# Designing a minibinder for a PD(D/E)XK endonuclease domain

The target is a bacterial PD(D/E)XK endonuclease domain-containing protein.

Target sequence: MIERANAFNTGIASEYLVLHKLYRLGLEAHLSQGNKKSIDIRVVLNDQKTLSIDVKSVRGYSSLIVNNVIARDNHFIVFVVYNNKFDEVGVIPEIFIVPSQDVVTLLTDFSGQKRIMKGKILDYKDKWEILRG

Starting binder: SRFSEESKELIRELPESEVLGMLADTREHILQVLFENPSNEEFLEDYEATMRFLALVREVNPDNPRIQRKVDENERVAREAYREYFARQ

Co-folded model of the target and the binder:
């Protein structure tokens, strides 16, 4: 019961945090329904170009499970890592902005369960500028 | 063993604290999947991958009761999620 609420809360809080950051950076962004291959946010750069973002979050710090990520142009995975401090509302989680094409090259395969180990994405921390094109 | 030496070495080289962290992250992932409304195929693929990962961790850490207990808990949560997902269908 509480554990399910926690899993839901982590996901929804992370999507809104990412959306919040995008608007503060002056980007037009919209939440979308999680249809095929989970697109959580669309970023409108201009009349001819949109980006898609899938947000992956974890309360801990070890890794994020990323099964079936498809490498596509203009598609990004944004990882939100709370380092066991989700309940500390004054603590800002770590955010990593990673092109989906890079994600597929950085995976560690644990006998079929594919993960991004946090050490593989350290260079992507707070790289919001890649979303401006 | 149904796991390659490469797979076992990936787990074996991790400190206990990181293995326990991965188990906690996996438990959260199992629950998050239920809110993502996956297709049956997507759910089953994730479930099978989760169960294989847990079996790998168990096999590599046979004499670690802390890890074994967390694997058992994760397997229970995963099986409960499986039942819940298909009861909704």
């Amino acid at each position: 019961m509480i554990e399910r609420a926690n899993a839901f809360n982590t996901g929804i809080a992370s999507e809104y945090l990412v959306l919040h950051k995008l608007y503060r950076l002056g980007l037009e962004a919209h939440l979308s329904q999680g249809n095929k291959k989970s697109i959580d946010i669309r970023v409108v750069l201009n009349d001819q170009k949109t980006l898609s973002i899938d947000v992956k979050s974890v309360r801990g710090y070890s890794s994020l499970i990323v099964n079936n990520v498809i490498a596509r142009d203009n598609h990004f995975i944004v990882f939100v890592v709370y380092n066991n401090k989700f309940d500390e509302v004054g603590v800002i989680p770590e955010i990593f902005i990673v092109p989906s094409q890079d994600v597929v090259t950085l995976l560690t395969d644990f006998s079929g369960q594919k993960r991004i180990m946090k050490g593989k994405i350290l260079d992507y921390k707070d790289k919001w500028e890649i979303l401006r094109g | 063993s149904r796991f390659s030496e490469e797979s076992k070495e990936l787990i074996r080289e991790l400190p206990e604290s990181e293995v326990l962290g991965m188990l906690a992250d996996t438990r959260e992932h199992i629950l998050q999947v239920l809110f993502e409304n996956p297709s049956n195929e997507e759910f089953l693929e994730d479930y099978e991958a989760t169960m294989r990962f847990l079996a790998l961790v168990r096999e590599v850490n046979p004499d670690n009761p802390r890890i074994q207990r967390k694997v058992d808990e994760n397997e229970r949560v995963a099986r409960e999620a499986y039942r819940e997902y298909f009861a909704r269908q």

None of these binders was made or tested, so every structure and binding effect is a prediction.

## Helix 3 and its neighbours

Q: What happens when the starting binder, our first baseline, takes A49Q and R52Q in helix 3?

A: The pair is predicted to be neutral and is not kept. Q49 retains alanine's contact with target Q113 and reaches G112, while Q52 loses arginine's hydrogen bond to the target S111 backbone. A new bond from binder S7 to that serine may compensate.

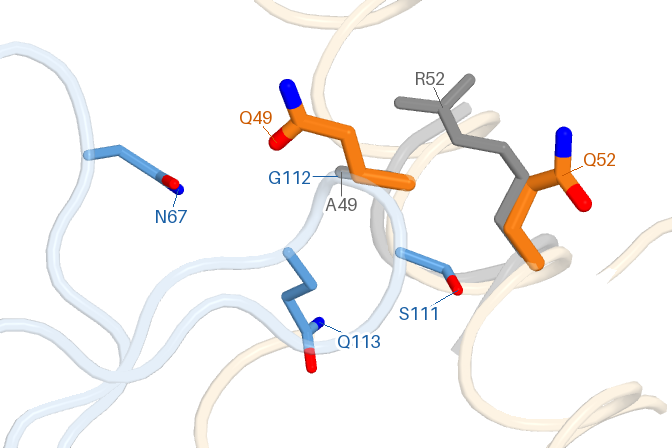
A49Q and R52Q, with old side chains gray, new ones orange, and target N67, S111, G112 and Q113 blue. In every panel, a dashed line is a polar contact in that particular model; only those that persist from model to model count as bonds in the text.

Q: How about F3I in the binder's opening loop, with D46E in helix 3?

A: Predicted affinity is about the same. The longer acid still hydrogen-bonds to target N67. I3 largely gives up phenylalanine's contact with target S111, but binder S7 gains hydrogen bonds there.

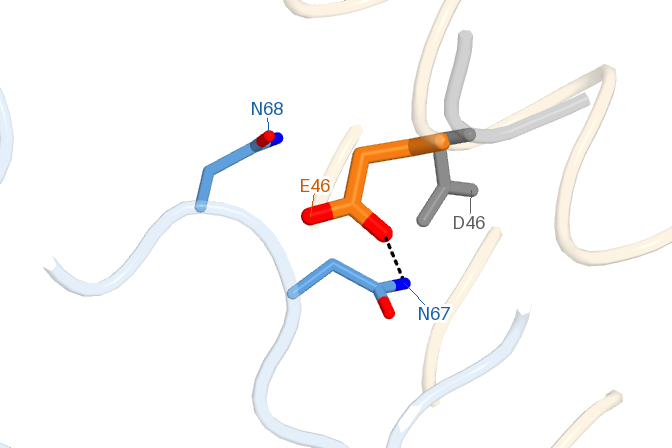
D46E beside target N67 and N68.

Q: What do E18P in helix 2 and F53R in helix 3 do?

A: They are predicted to be strongly deleterious, and the binder can no longer be placed reliably. E18 only grazed the target, whereas F53 lay against its F110, Q113 and R115. Arginine may be repelled by target R115, and proline may disturb the helix; either could be responsible.

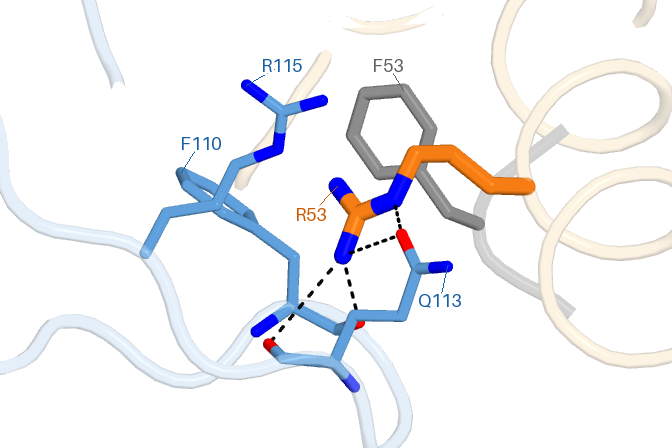
F53R with target F110, Q113 and R115.

## Polar contacts of helices 2 and 4

Q: Does combining R27A in helix 2 with E45Q in helix 3 matter?

A: The design comes out level in the prediction. Alanine removes the salt bridge to target E3, suggesting that it is dispensable, and position 45 stays at the fringe, near target N68.

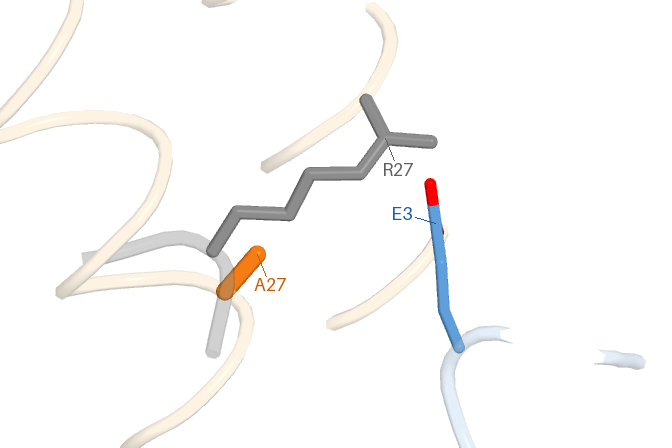
R27A beside target E3.

Q: What if helix 2 takes E18D and helix 4 takes E84Y?

A: The predicted effect is neutral. Either acid at position 18 merely brushes the target around S62. Y84 forfeits the salt bridge to target R4 and finds no lasting partner, so that bridge also seems optional here.

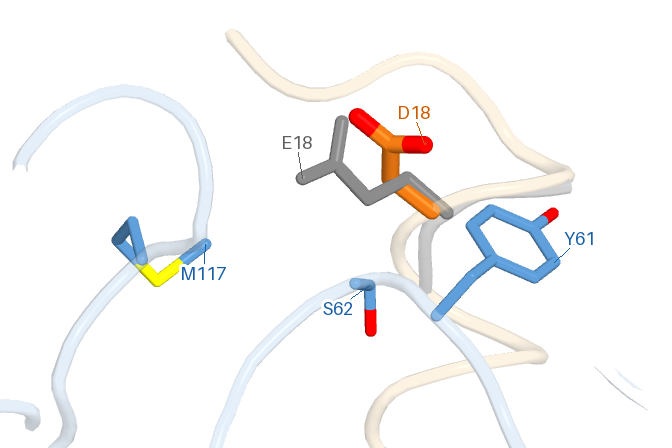
E18D near target Y61, S62 and M117.

Q: And E28Q in helix 2, paired with E84W?

A: Predicted affinity hardly moves. Q28 trades a hydrogen bond to target T10 for one to the S57 backbone, keeping its contacts with target V58 and R59. W84 rests against target R4 in place of the salt bridge.

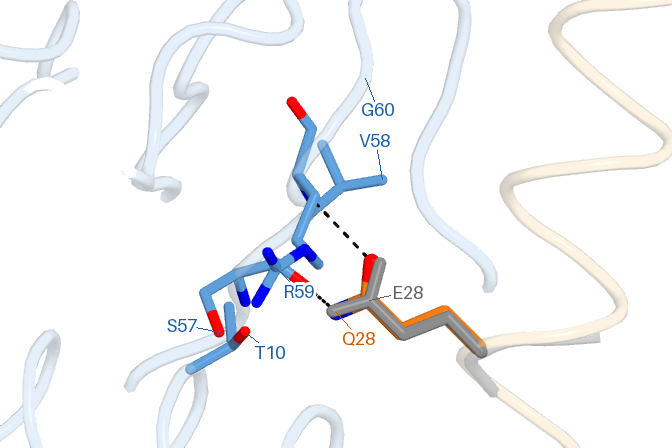
E28Q among target T10, S57, V58, R59 and G60.

## Around target F110 and S62

Q: How does the binder respond to L10Q in helix 1, together with E84A?

A: The changes are predicted to be neutral. L10 lay against target T108 and F110; glutamine keeps the F110 contact and hydrogen-bonds to the target D109 backbone, perhaps an even trade. A84 scarcely reaches target R4.

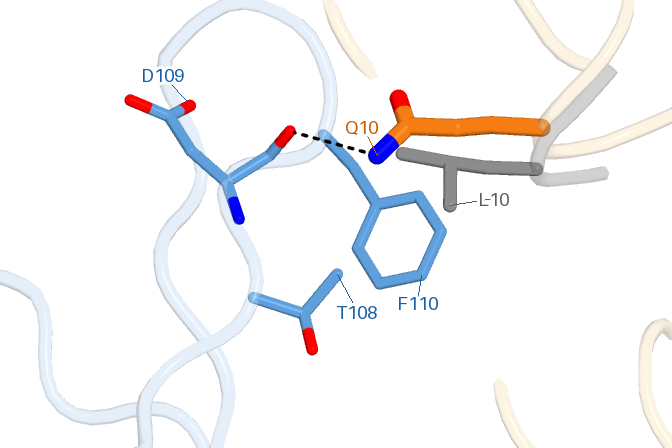
L10Q beside target T108, D109 and F110.

Q: What comes of G21Q and R27A, both in helix 2?

A: This design comes out ahead in the prediction and becomes the baseline. Glycine hardly reached target S62, but glutamine settles against target Y61 and S62 and hydrogen-bonds to N84. A27 again loses the bridge to target E3. Since R27A appeared in a neutral pair earlier, glutamine's reach and polar tip are the likelier cause, though G21Q is never tried alone.

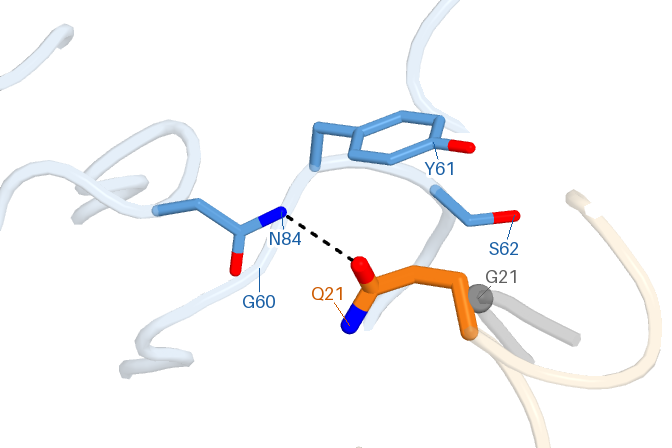
G21Q with target G60, Y61, S62 and N84.

Q: On this baseline, what is the effect of A49Y and F53Q in helix 3?

A: Predicted affinity is far lower, and both are discarded. Y49 adds contacts with target N67 and G112, while Q53 hydrogen-bonds to target R115 but leaves F110. Both designs that replace F53 fall far behind, suggesting that a polar side chain cannot stand in for its aromatic packing, although each carries a second change.

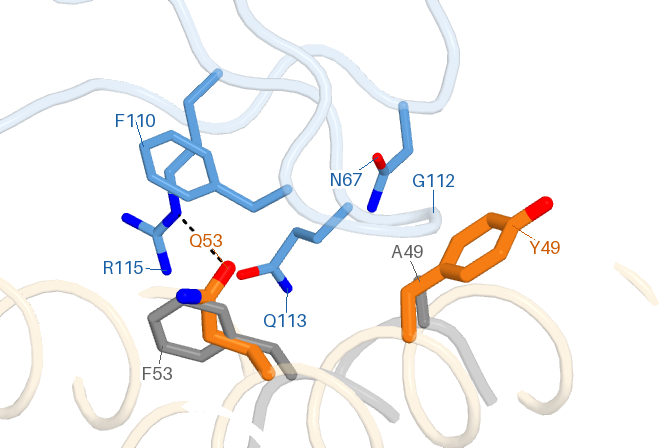
F53Q and A49Y with target N67, F110, G112, Q113 and R115.

Q: Where do L10K in helix 1 and E84M in helix 4 leave us?

A: They are predicted to destabilize the complex. K10, like Q10 before it, exchanges contact with target T108 for a bond to the D109 backbone. M84 touches target R4 without a salt bridge, and binder E28 loses its bridge to target R59. Similar local contacts were tolerated earlier, so the cause is unclear; a more positive binder may suit this arginine-rich site poorly.

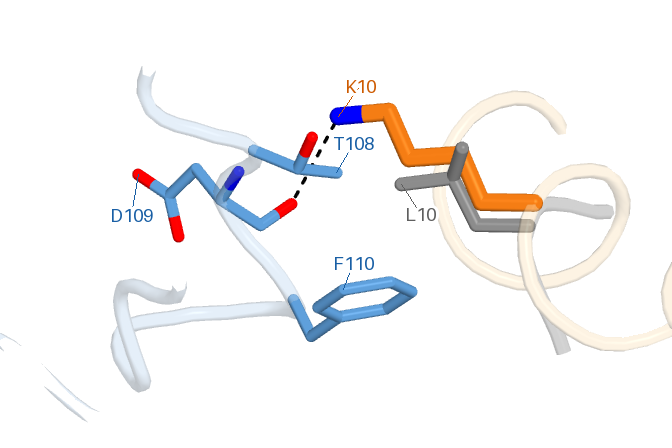
L10K beside target T108, D109 and F110.

## Along helix 2

Q: What follows from F35D in helix 2 and P38V in the next loop?

A: The prediction puts them level with the baseline. D35 keeps phenylalanine's contact with target F8 and adds a salt bridge to R4, which may offset losing the ring. P38 only skimmed target K37, and valine makes no lasting contact.

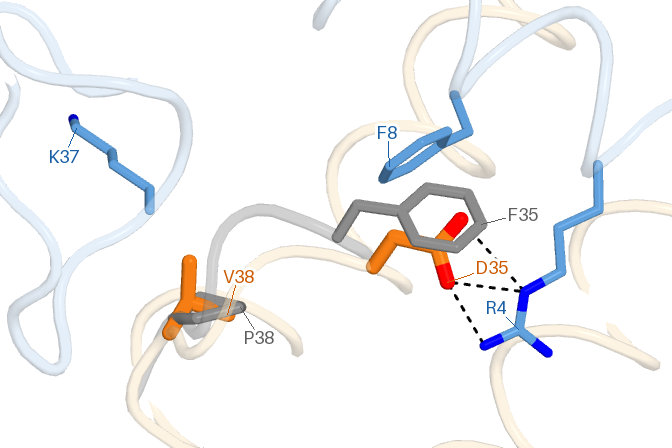
F35D and P38V with target R4, F8 and K37.

Q: At the other end of helix 2, what about S17I and E18T?

A: These are predicted to be neutral. Position 17 remains almost out of reach of target Y61. T18 loses glutamate's hydrogen bond to target S62, while binder D25 gains a possibly compensating salt bridge to target R115.

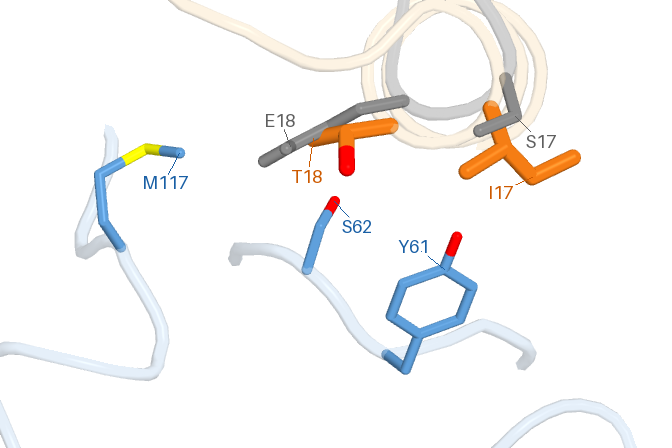
E18T and S17I near target Y61, S62 and M117.

Q: How do D25E in helix 2 and R52G in helix 3 fare?

A: They are predicted to stabilize the complex, and both join the baseline. D25 simply rested on target V58. One methylene longer, E25 also hydrogen-bonds to the target backbone at Y61, S62 and S63 and to the S63 side chain, and forms a salt bridge with R115. G52 gives up the bond to target S111, and binder Q21 loses its bond to target N84. The gain probably comes from seating the carboxylate among backbone donors beside a positive charge, though the changes are not separated.

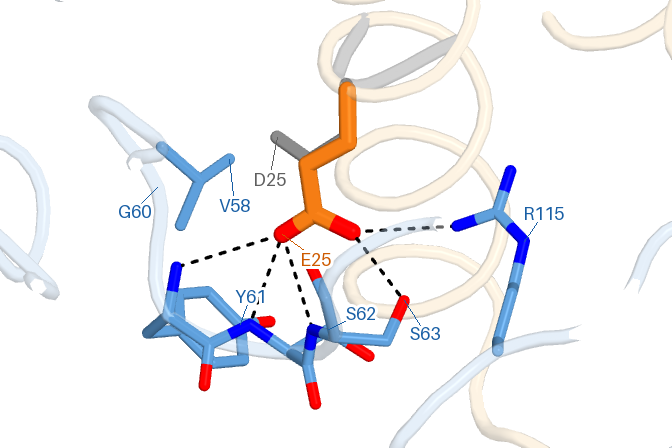
D25E among target V58, G60, Y61, S62, S63 and R115.

## The target strands bearing F110 and R115

Q: With that baseline, what do L10N in helix 1 and T26D in helix 2 do?

A: Predicted affinity is essentially unchanged. N10 preserves leucine's contacts and adds a bond to the target D109 backbone. D26 turns threonine's hydrogen bond with target R115 into a salt bridge and also bonds to target Q113. The cost of stripping water from these groups may cancel their benefit.

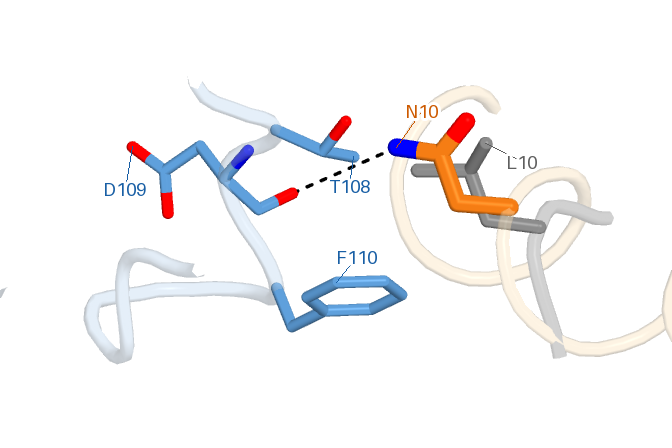
L10N beside target T108, D109 and F110.

Q: What if T26D is paired with V77L in helix 4?

A: This too is predicted to be neutral. D26 again engages target Q113 and R115, while L77 loses valine's contact with target M1. Neither pairing shows an advantage for aspartate over threonine.

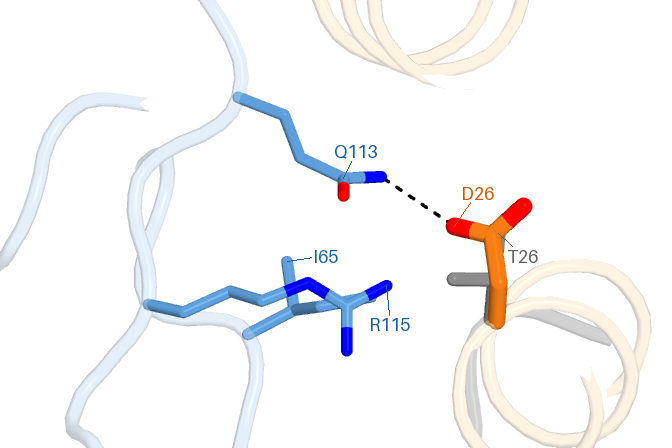
T26D with target I65, Q113 and R115.

Q: What is the result of L10H in helix 1 and M22H in helix 2?

A: The design comes out behind in the prediction. H10 keeps leucine's contacts. H22 still touches target R115 and M117 and gains a hydrogen bond to S62, but loses methionine's contact with target F110. Binder E18 also lets go of target S62. Lost nonpolar packing at position 22 is a plausible cause, although H10 may contribute.

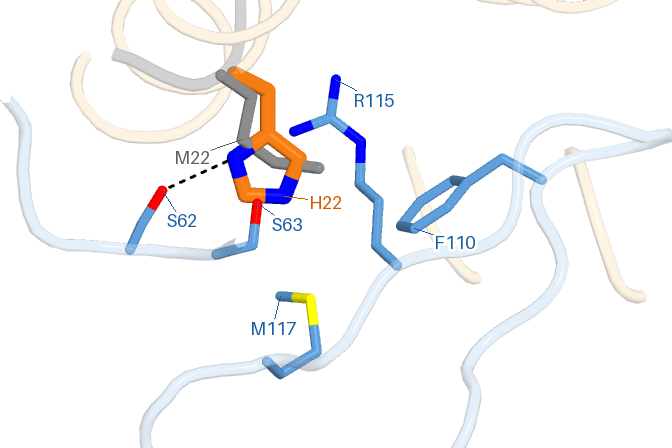
M22H among target S62, S63, F110, R115 and M117.

## The whole interface

The best design carries G21Q, D25E, R27A and R52G. It comes out far ahead of the start in the prediction, with a confidently modelled interface.

Final binder: SRFSEESKELIRELPESEVLQMLAETAEHILQVLFENPSNEEFLEDYEATMGFLALVREVNPDNPRIQRKVDENERVAREAYREYFARQ

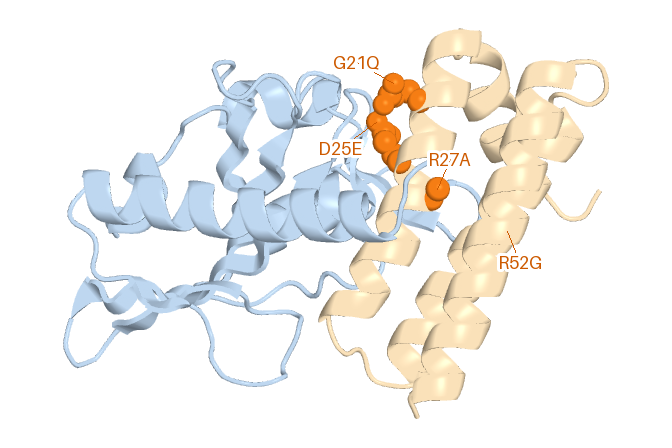
The final complex, with the target pale blue, the binder pale orange and side chains that differ from the start as orange spheres.

The predictions favor polar side chains on helix 2 that are long enough to engage target G60 to S63: glutamine at binder position 21, and glutamate at 25, which also pairs with target R115. They also favor nonpolar cover for target F110, especially from the binder's aromatic F53 and flexible M22. Binder T26, E28, H29 and Q32 extend the interface along helix 2. Because changes come in pairs, these assignments remain inferences.

Binder positions 27 and 52 can do without arginine, and position 10 tolerates glutamine or asparagine, whereas designs with lysine or histidine there fall behind. Above all, the predictions argue against trading the packing of F53 or M22 for polar groups, even when those groups make new hydrogen bonds.